Client: My target is a DUF5666 domain-containing protein from an Actinomycetes bacterium, possibly just one domain of it. How does this 64-residue minibinder sit against it?

Target sequence: MRGHEMGMGIHGEHVTAAPGGGYQTIATQRGEVTDVNDSSIAVKSEDGFTRTYSVDDNTLVNAGNQGIADVKKGDQVHVKAIVKDGKAAAVQVNDGTQVGRIHDRWMPPPPAPGTGTGTPPN

Starting binder: SDDEMAERLLYALAKLAKKKGYPLPAEKVAEYLKTMSADSPFFIIEQLAKYYGVSIEDVKREVQ

Consultant: The structures and binding effects here all come from computation, not measurement. The binder's third helix lies across the target's strands and an adjoining helix. Binder F43 nestles among target residues including R30, Q76, V77 and H78, while binder E46 forms a salt bridge with R30. The second helix meets target W106 through K28 and V29, and the first and fourth helices reach M6 in a target loop. This design is our initial baseline.

Client: What happens with Q47E in the binder's third helix?

Consultant: Q47 rests against target G96. Predicted affinity is about the same after the swap. Glutamate keeps that contact, although binder M5 loses target M1. The similar shape probably suffices, and the charge finds no partner. Q47 stays.

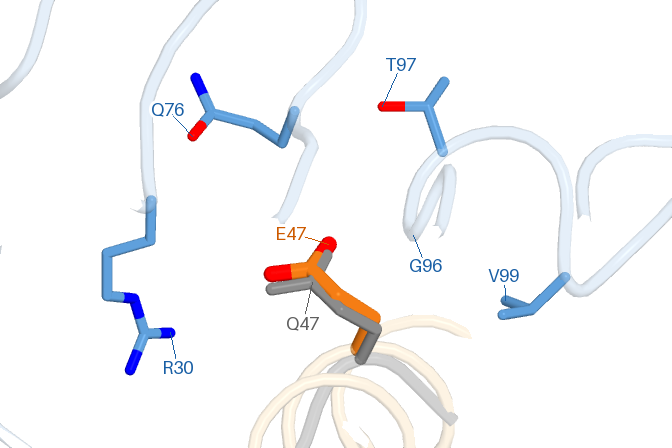
Q47E near target R30, G96 and V99, with the old side chain gray, the new one orange and target residues blue. Here and below, any dashes link polar atoms that lie close in one sampled model; a bond that most other predictions lack is treated as absent in the text.

Client: And Y51Q, further along that helix?

Consultant: Y51 leans on target P110. This variant ranks lower, so tyrosine is retained. There is no reliable pose to show what glutamine does; losing the broad aromatic surface is only a possible explanation.

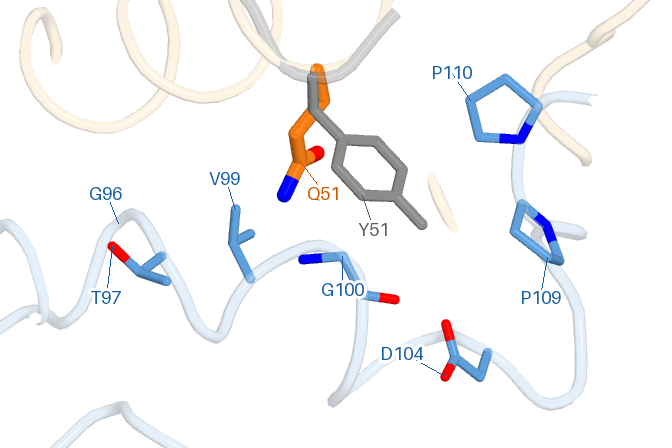
Y51Q laid onto the baseline's pose, with target V99, G100, D104 and P110.

Client: What about L24S, in the loop after the binder's first helix?

Consultant: L24 only grazes target M107. Computed binding goes down with serine, and leucine stays. The variant's placement is uncertain, and so faint a contact hardly explains the loss. Leucine may help support the binder's own loop.

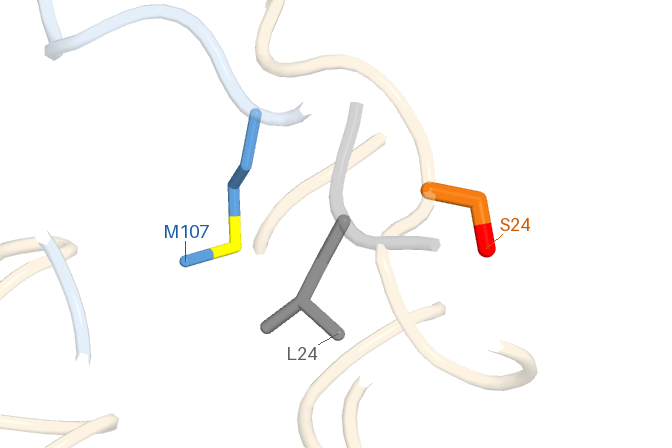
L24S laid onto the baseline's pose, beside target M107.

Client: Back at binder position 47, what does Q47A do?

Consultant: It shortens the glutamine lying against target G96, and the ranking is essentially unchanged. Alanine touches target G96 and V99, amid gains and losses elsewhere. Together with Q47E, this suggests the amide is dispensable. The baseline stands.

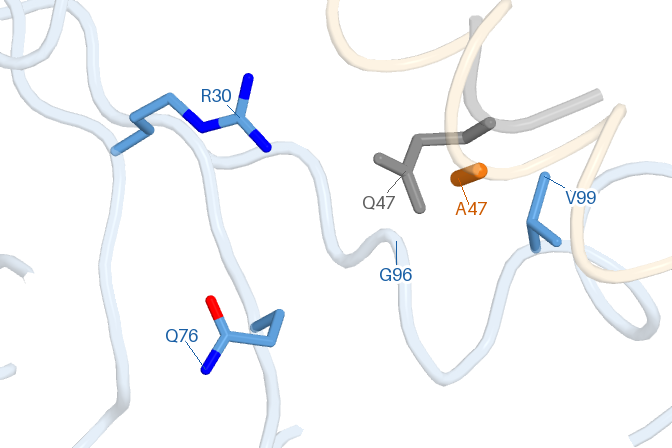
Q47A with target R30, Q76, G96 and V99.

Client: How does Y32R fare in the binder's second helix?

Consultant: Y32 contacts target N62 and V99. Computed binding holds roughly level. Arginine lies against target I102 instead, so one contact may make up for those lost. The swap is not carried forward.

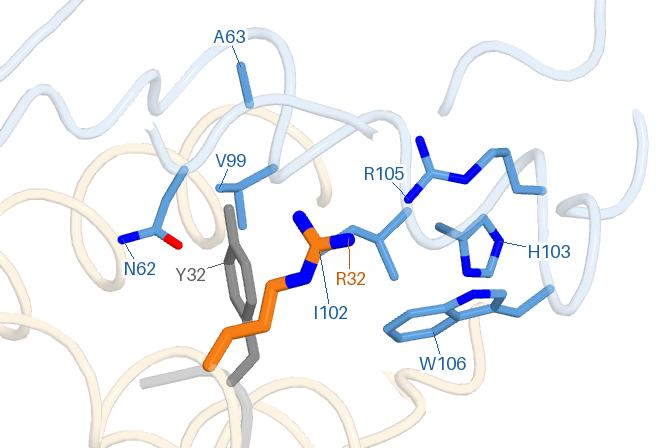
Y32R among target N62, V99, I102 and W106.

Client: What about S40A, early in the binder's third helix?

Consultant: S40 hydrogen-bonds to H78 and N94 on the target's strands and sits snugly against N94. Predicted affinity is far higher with alanine, and this variant becomes the baseline. A40 rests on H78, binder D39 gains a hydrogen bond to that histidine, and binder Y22 reaches target T119 and P120. A hydroxyl must shed water to enter an interface, and serine's bonds may not repay that cost. A methyl group plausibly fits while leaving H78 available to D39.

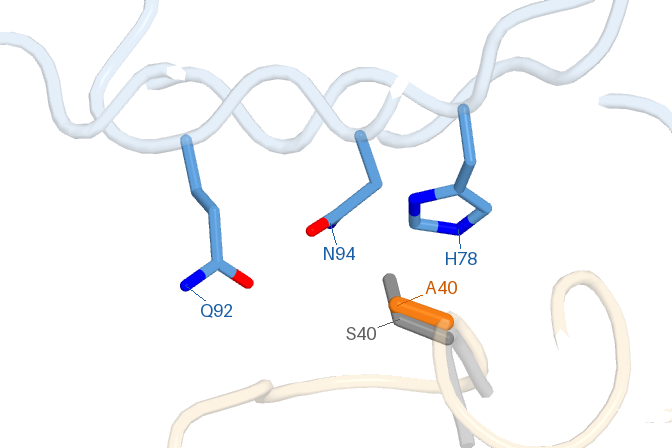
S40A facing target H78, Q92 and N94.

Client: And L48F in the same helix?

Consultant: L48 touches V99 on the target helix. The swap is predicted to improve binding, so it joins S40A in the baseline. Phenylalanine keeps V99 and extends to target W106. Binder P25, I44 and Q47 also gain contacts with target H103, N94 and V99, respectively. The larger ring probably fills out the hydrophobic surface between the helices.

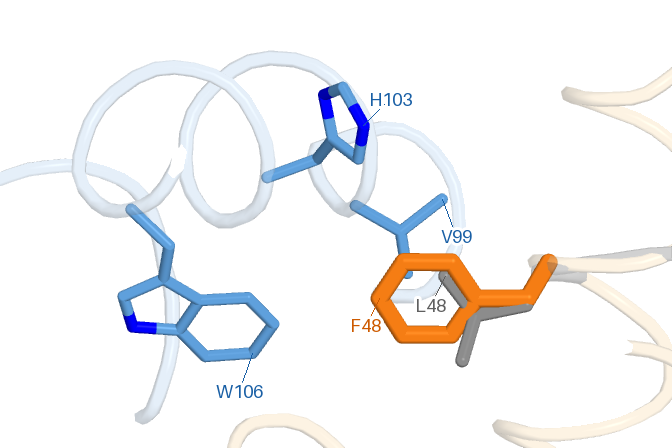
L48F alongside target V99, H103 and W106.

Client: What does D2E do in the binder's first helix?

Consultant: D2 has no persistent contact with the target. The variant ranks about level with the baseline and is set aside. Glutamate finds no lasting partner either, which seems natural for a swap that preserves charge outside the interface.

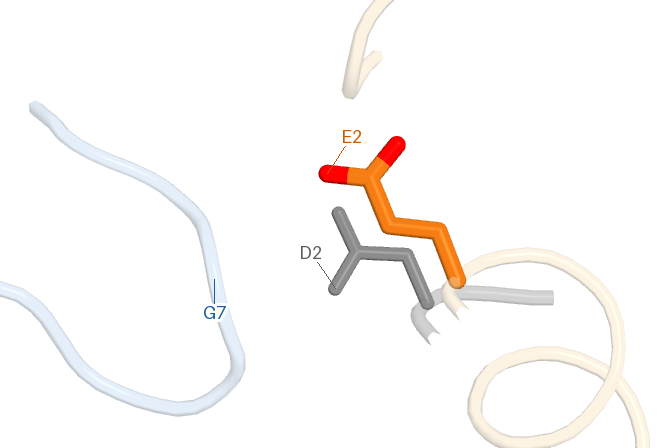
D2E shown with target G7.

Client: What happens with A40I on the binder?

Consultant: A40 sits against target H78. Computed binding goes down sharply, so alanine remains. Isoleucine touches target H78, Q92 and N94, but binder S37 loses its packing against target K80, and binder I44 loses N94. The branched side chain may wedge its neighbors away: extra contacts at one residue can come at the expense of the overall fit.

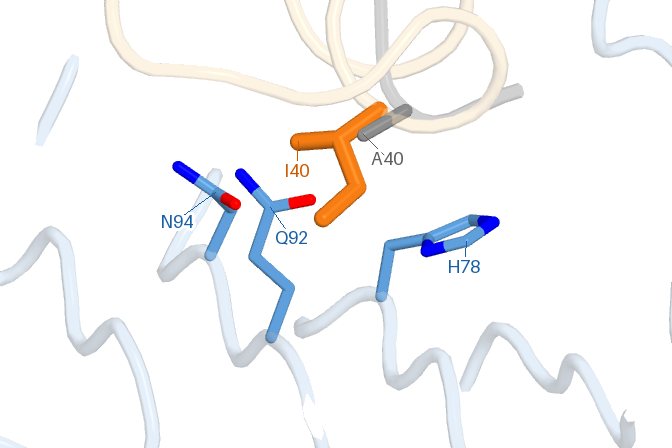
A40I with target H78, Q92 and N94.

Client: And I44V, a turn along the binder helix?

Consultant: I44 meets target N94 and V99. Predicted affinity hardly moves. Valine keeps N94 but gives up V99, and binder Y22 and S37 shed some contacts. Isoleucine's extra reach appears unnecessary, though the baseline keeps it.

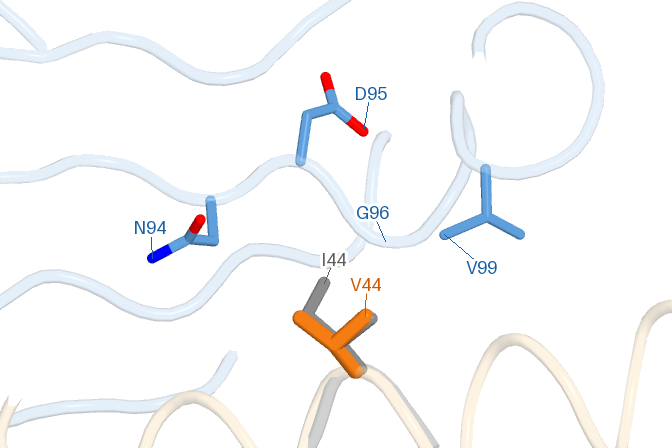
I44V near target N94, G96 and V99.

Client: What about P25R, in the loop before the binder's second helix?

Consultant: In this baseline, P25 lies against target H103, W106 and M107. The variant ranks higher, and R25 is carried forward. Arginine keeps contact with H103 and M107, hydrogen-bonds through its own backbone to H103, and also bonds to the backbone of W106. Binder F48 shifts from W106 to H103. Proline has no backbone NH and no side-chain donor, so the benefit likely comes from adding hydrogen bonds at the end of the target helix.

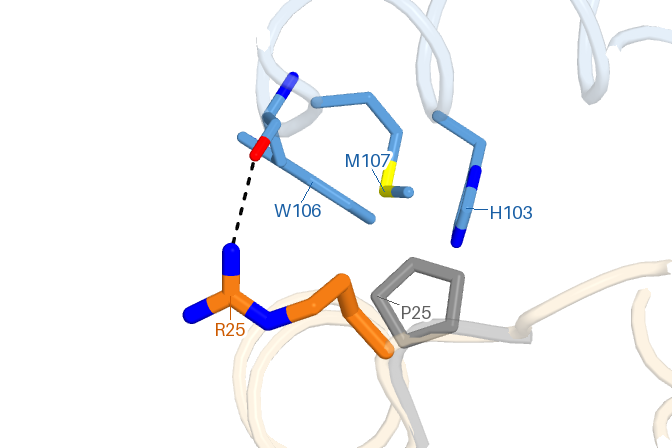
P25R beside target H103, W106 and M107.

Client: How does the binder respond to A40P?

Consultant: This replaces the methyl resting on target H78, and is predicted to impair binding severely. No dependable pose emerges, so contacts cannot explain it. Proline's ring might crowd the site or constrain the backbone awkwardly. A40 stays.

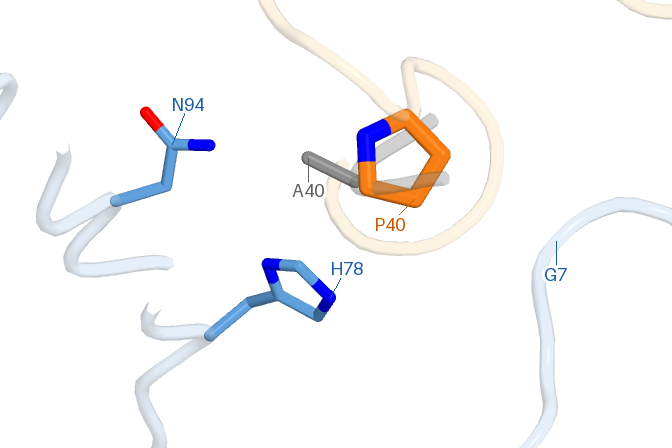
A40P with target G7, H78 and N94.

Client: And Y51R in the binder's third helix?

Consultant: Y51 now covers V99 and G100 on the target helix. Predicted affinity is lower, so the swap is dropped. Arginine keeps G100 and forms a salt bridge with target D104, but loses V99. Among other changes, binder I44 also loses V99, and binder F43 loses target G96. Taken with Y51Q, this suggests the aromatic ring offers something a flexible polar side chain cannot replace, even with a charged partner.

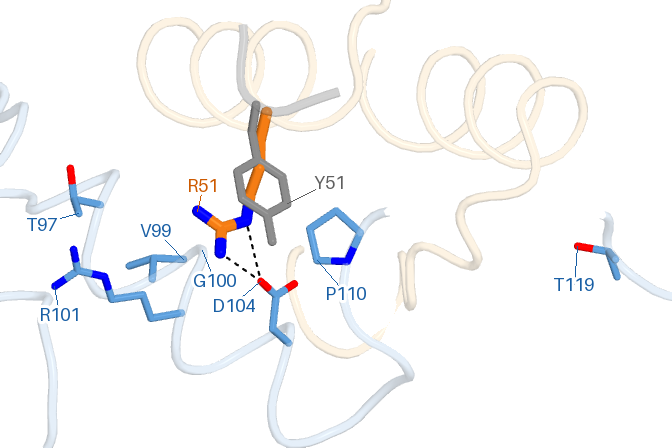
Y51R near target V99, G100 and D104.

Client: What does A40E do on the binder?

Consultant: Alanine's partner is still target H78. The variant ranks far lower, leaving the baseline as it is. Glutamate touches H78 too, but the backbones of binder T35 and S37 lose their hydrogen bonds to target Q92, and binder M36 leaves target N94. Its length and charge probably disturb the neighboring loop's fit against the strands.

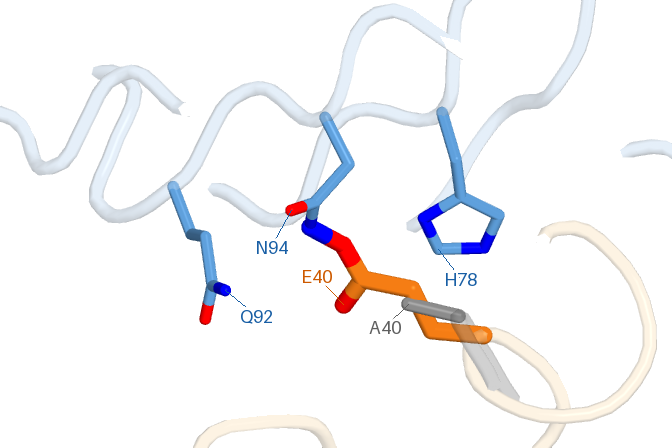
A40E facing target H78, Q92 and N94.

Client: What about E46L in the binder's third helix?

Consultant: E46 makes the salt bridge to R30 on a target strand. Computed binding goes down steeply, and glutamate is kept. Leucine touches target M8 instead. Binder R25 loses its hydrogen bonds to target H103 and W106, although nearby loop residues gain contacts. Removing R30's charged partner is a likely cause, possibly compounded by that loop change.

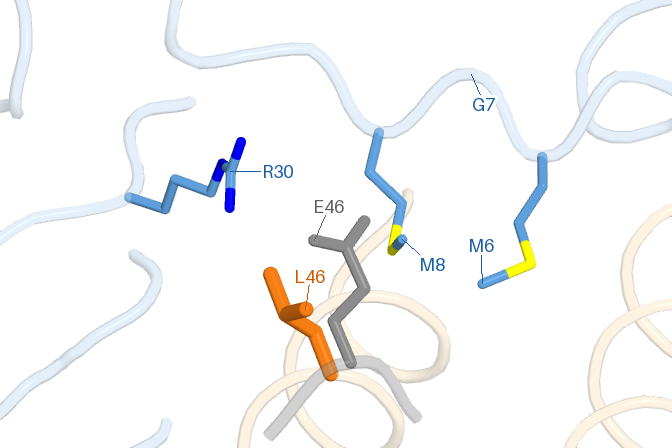
E46L with target M6, M8 and R30.

Client: And L9A in the binder's first helix?

Consultant: L9 presses against target M6. With alanine, predicted affinity is much lower, so L9 remains. The short side chain scarcely reaches M6, and binder R25 loses its packing against target H103 and its bond to target W106. Leucine's hydrophobic reach appears to help anchor this side of the binder.

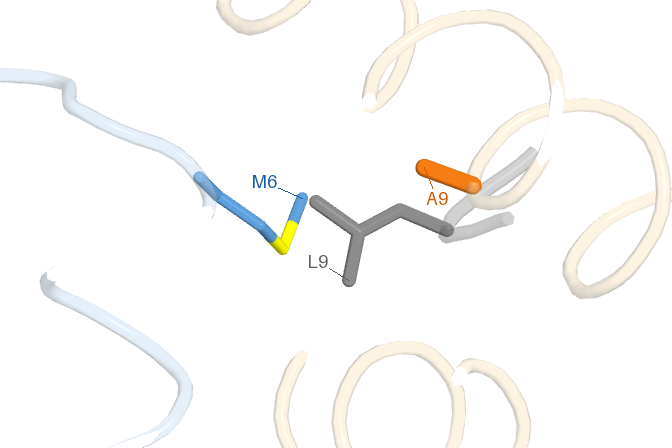
L9A beside target M6.

Client: How does E46D fare on the binder?

Consultant: It shortens the acidic side chain paired with target R30. The swap is predicted to impair binding greatly and is not adopted. Aspartate still forms the salt bridge, yet binder R25 loses its hydrogen bonds, as with E46L. Charge alone seems insufficient: glutamate's length may let the bridge and the loop contacts coexist, though that link is an inference.

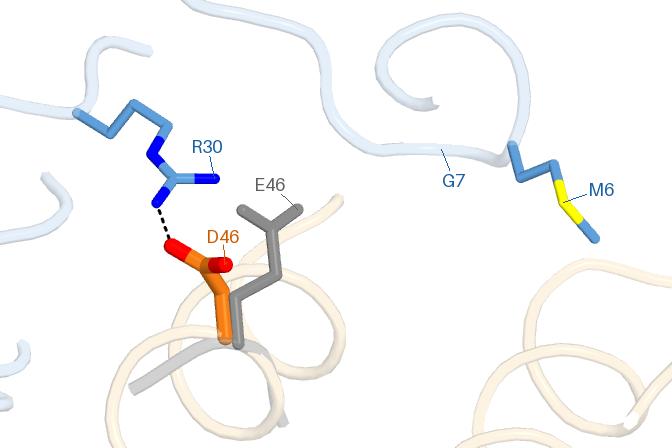
E46D with target M6, G7 and R30.

Client: What happens with L9Y on the binder?

Consultant: This puts a ring where leucine meets target M6. The variant ranks much lower, and leucine stays. Tyrosine still touches M6, but the binder shifts position. Binder R25 loses its earlier hydrogen bonds and instead bonds backbone to backbone with target W106. Tyrosine may be too bulky where alanine is too small.

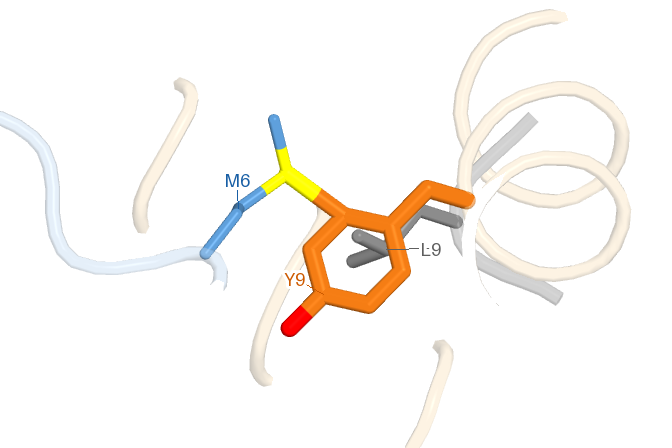
L9Y beside target M6.

Client: Which design comes out best overall?

Consultant: The one carrying S40A, L48F and P25R. Its predicted affinity is far higher than the starting design's, and its interface is modelled with confidence.

Final binder: SDDEMAERLLYALAKLAKKKGYPLRAEKVAEYLKTMSADAPFFIIEQFAKYYGVSIEDVKREVQ

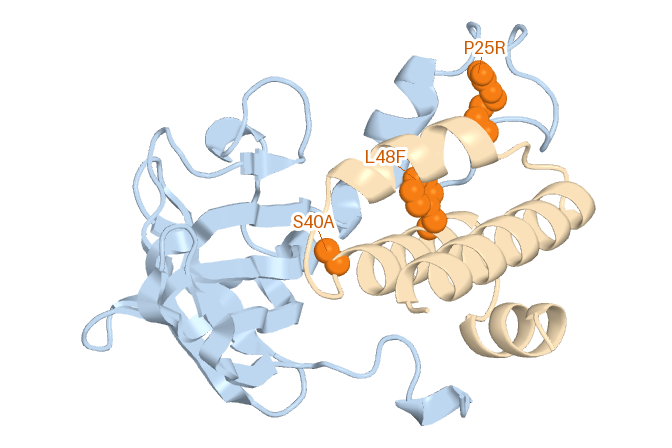
The final complex, with the target pale blue, the binder pale orange and the S40A, L48F and P25R side chains as orange spheres.

Client: So what does this target want from a binder?

Consultant: Against the target's strands, the predictions favor a tiny nonpolar side chain at binder position 40, facing H78, and glutamate at 46, pairing with R30. Binder F43 and the T35 and S37 backbones also engage these strands, though no swap tests them directly. At target M6, a medium-sized hydrophobic residue, leucine, is favored at binder position 9.

Along the target helix, the predictions favor aromatic rings at binder positions 48 and 51, around V99, and arginine at 25, hydrogen-bonding with H103 and W106. Binder positions 2, 32, 44 and 47 tolerate the swaps tried.

For predicted binding, avoid bulk, negative charge or proline at binder position 40, a shorter or uncharged residue at 46, and a much smaller or larger one at 9. Keep L24 over serine despite its slight contact, and do not trade Y51's ring for a flexible polar side chain merely to gain a salt bridge.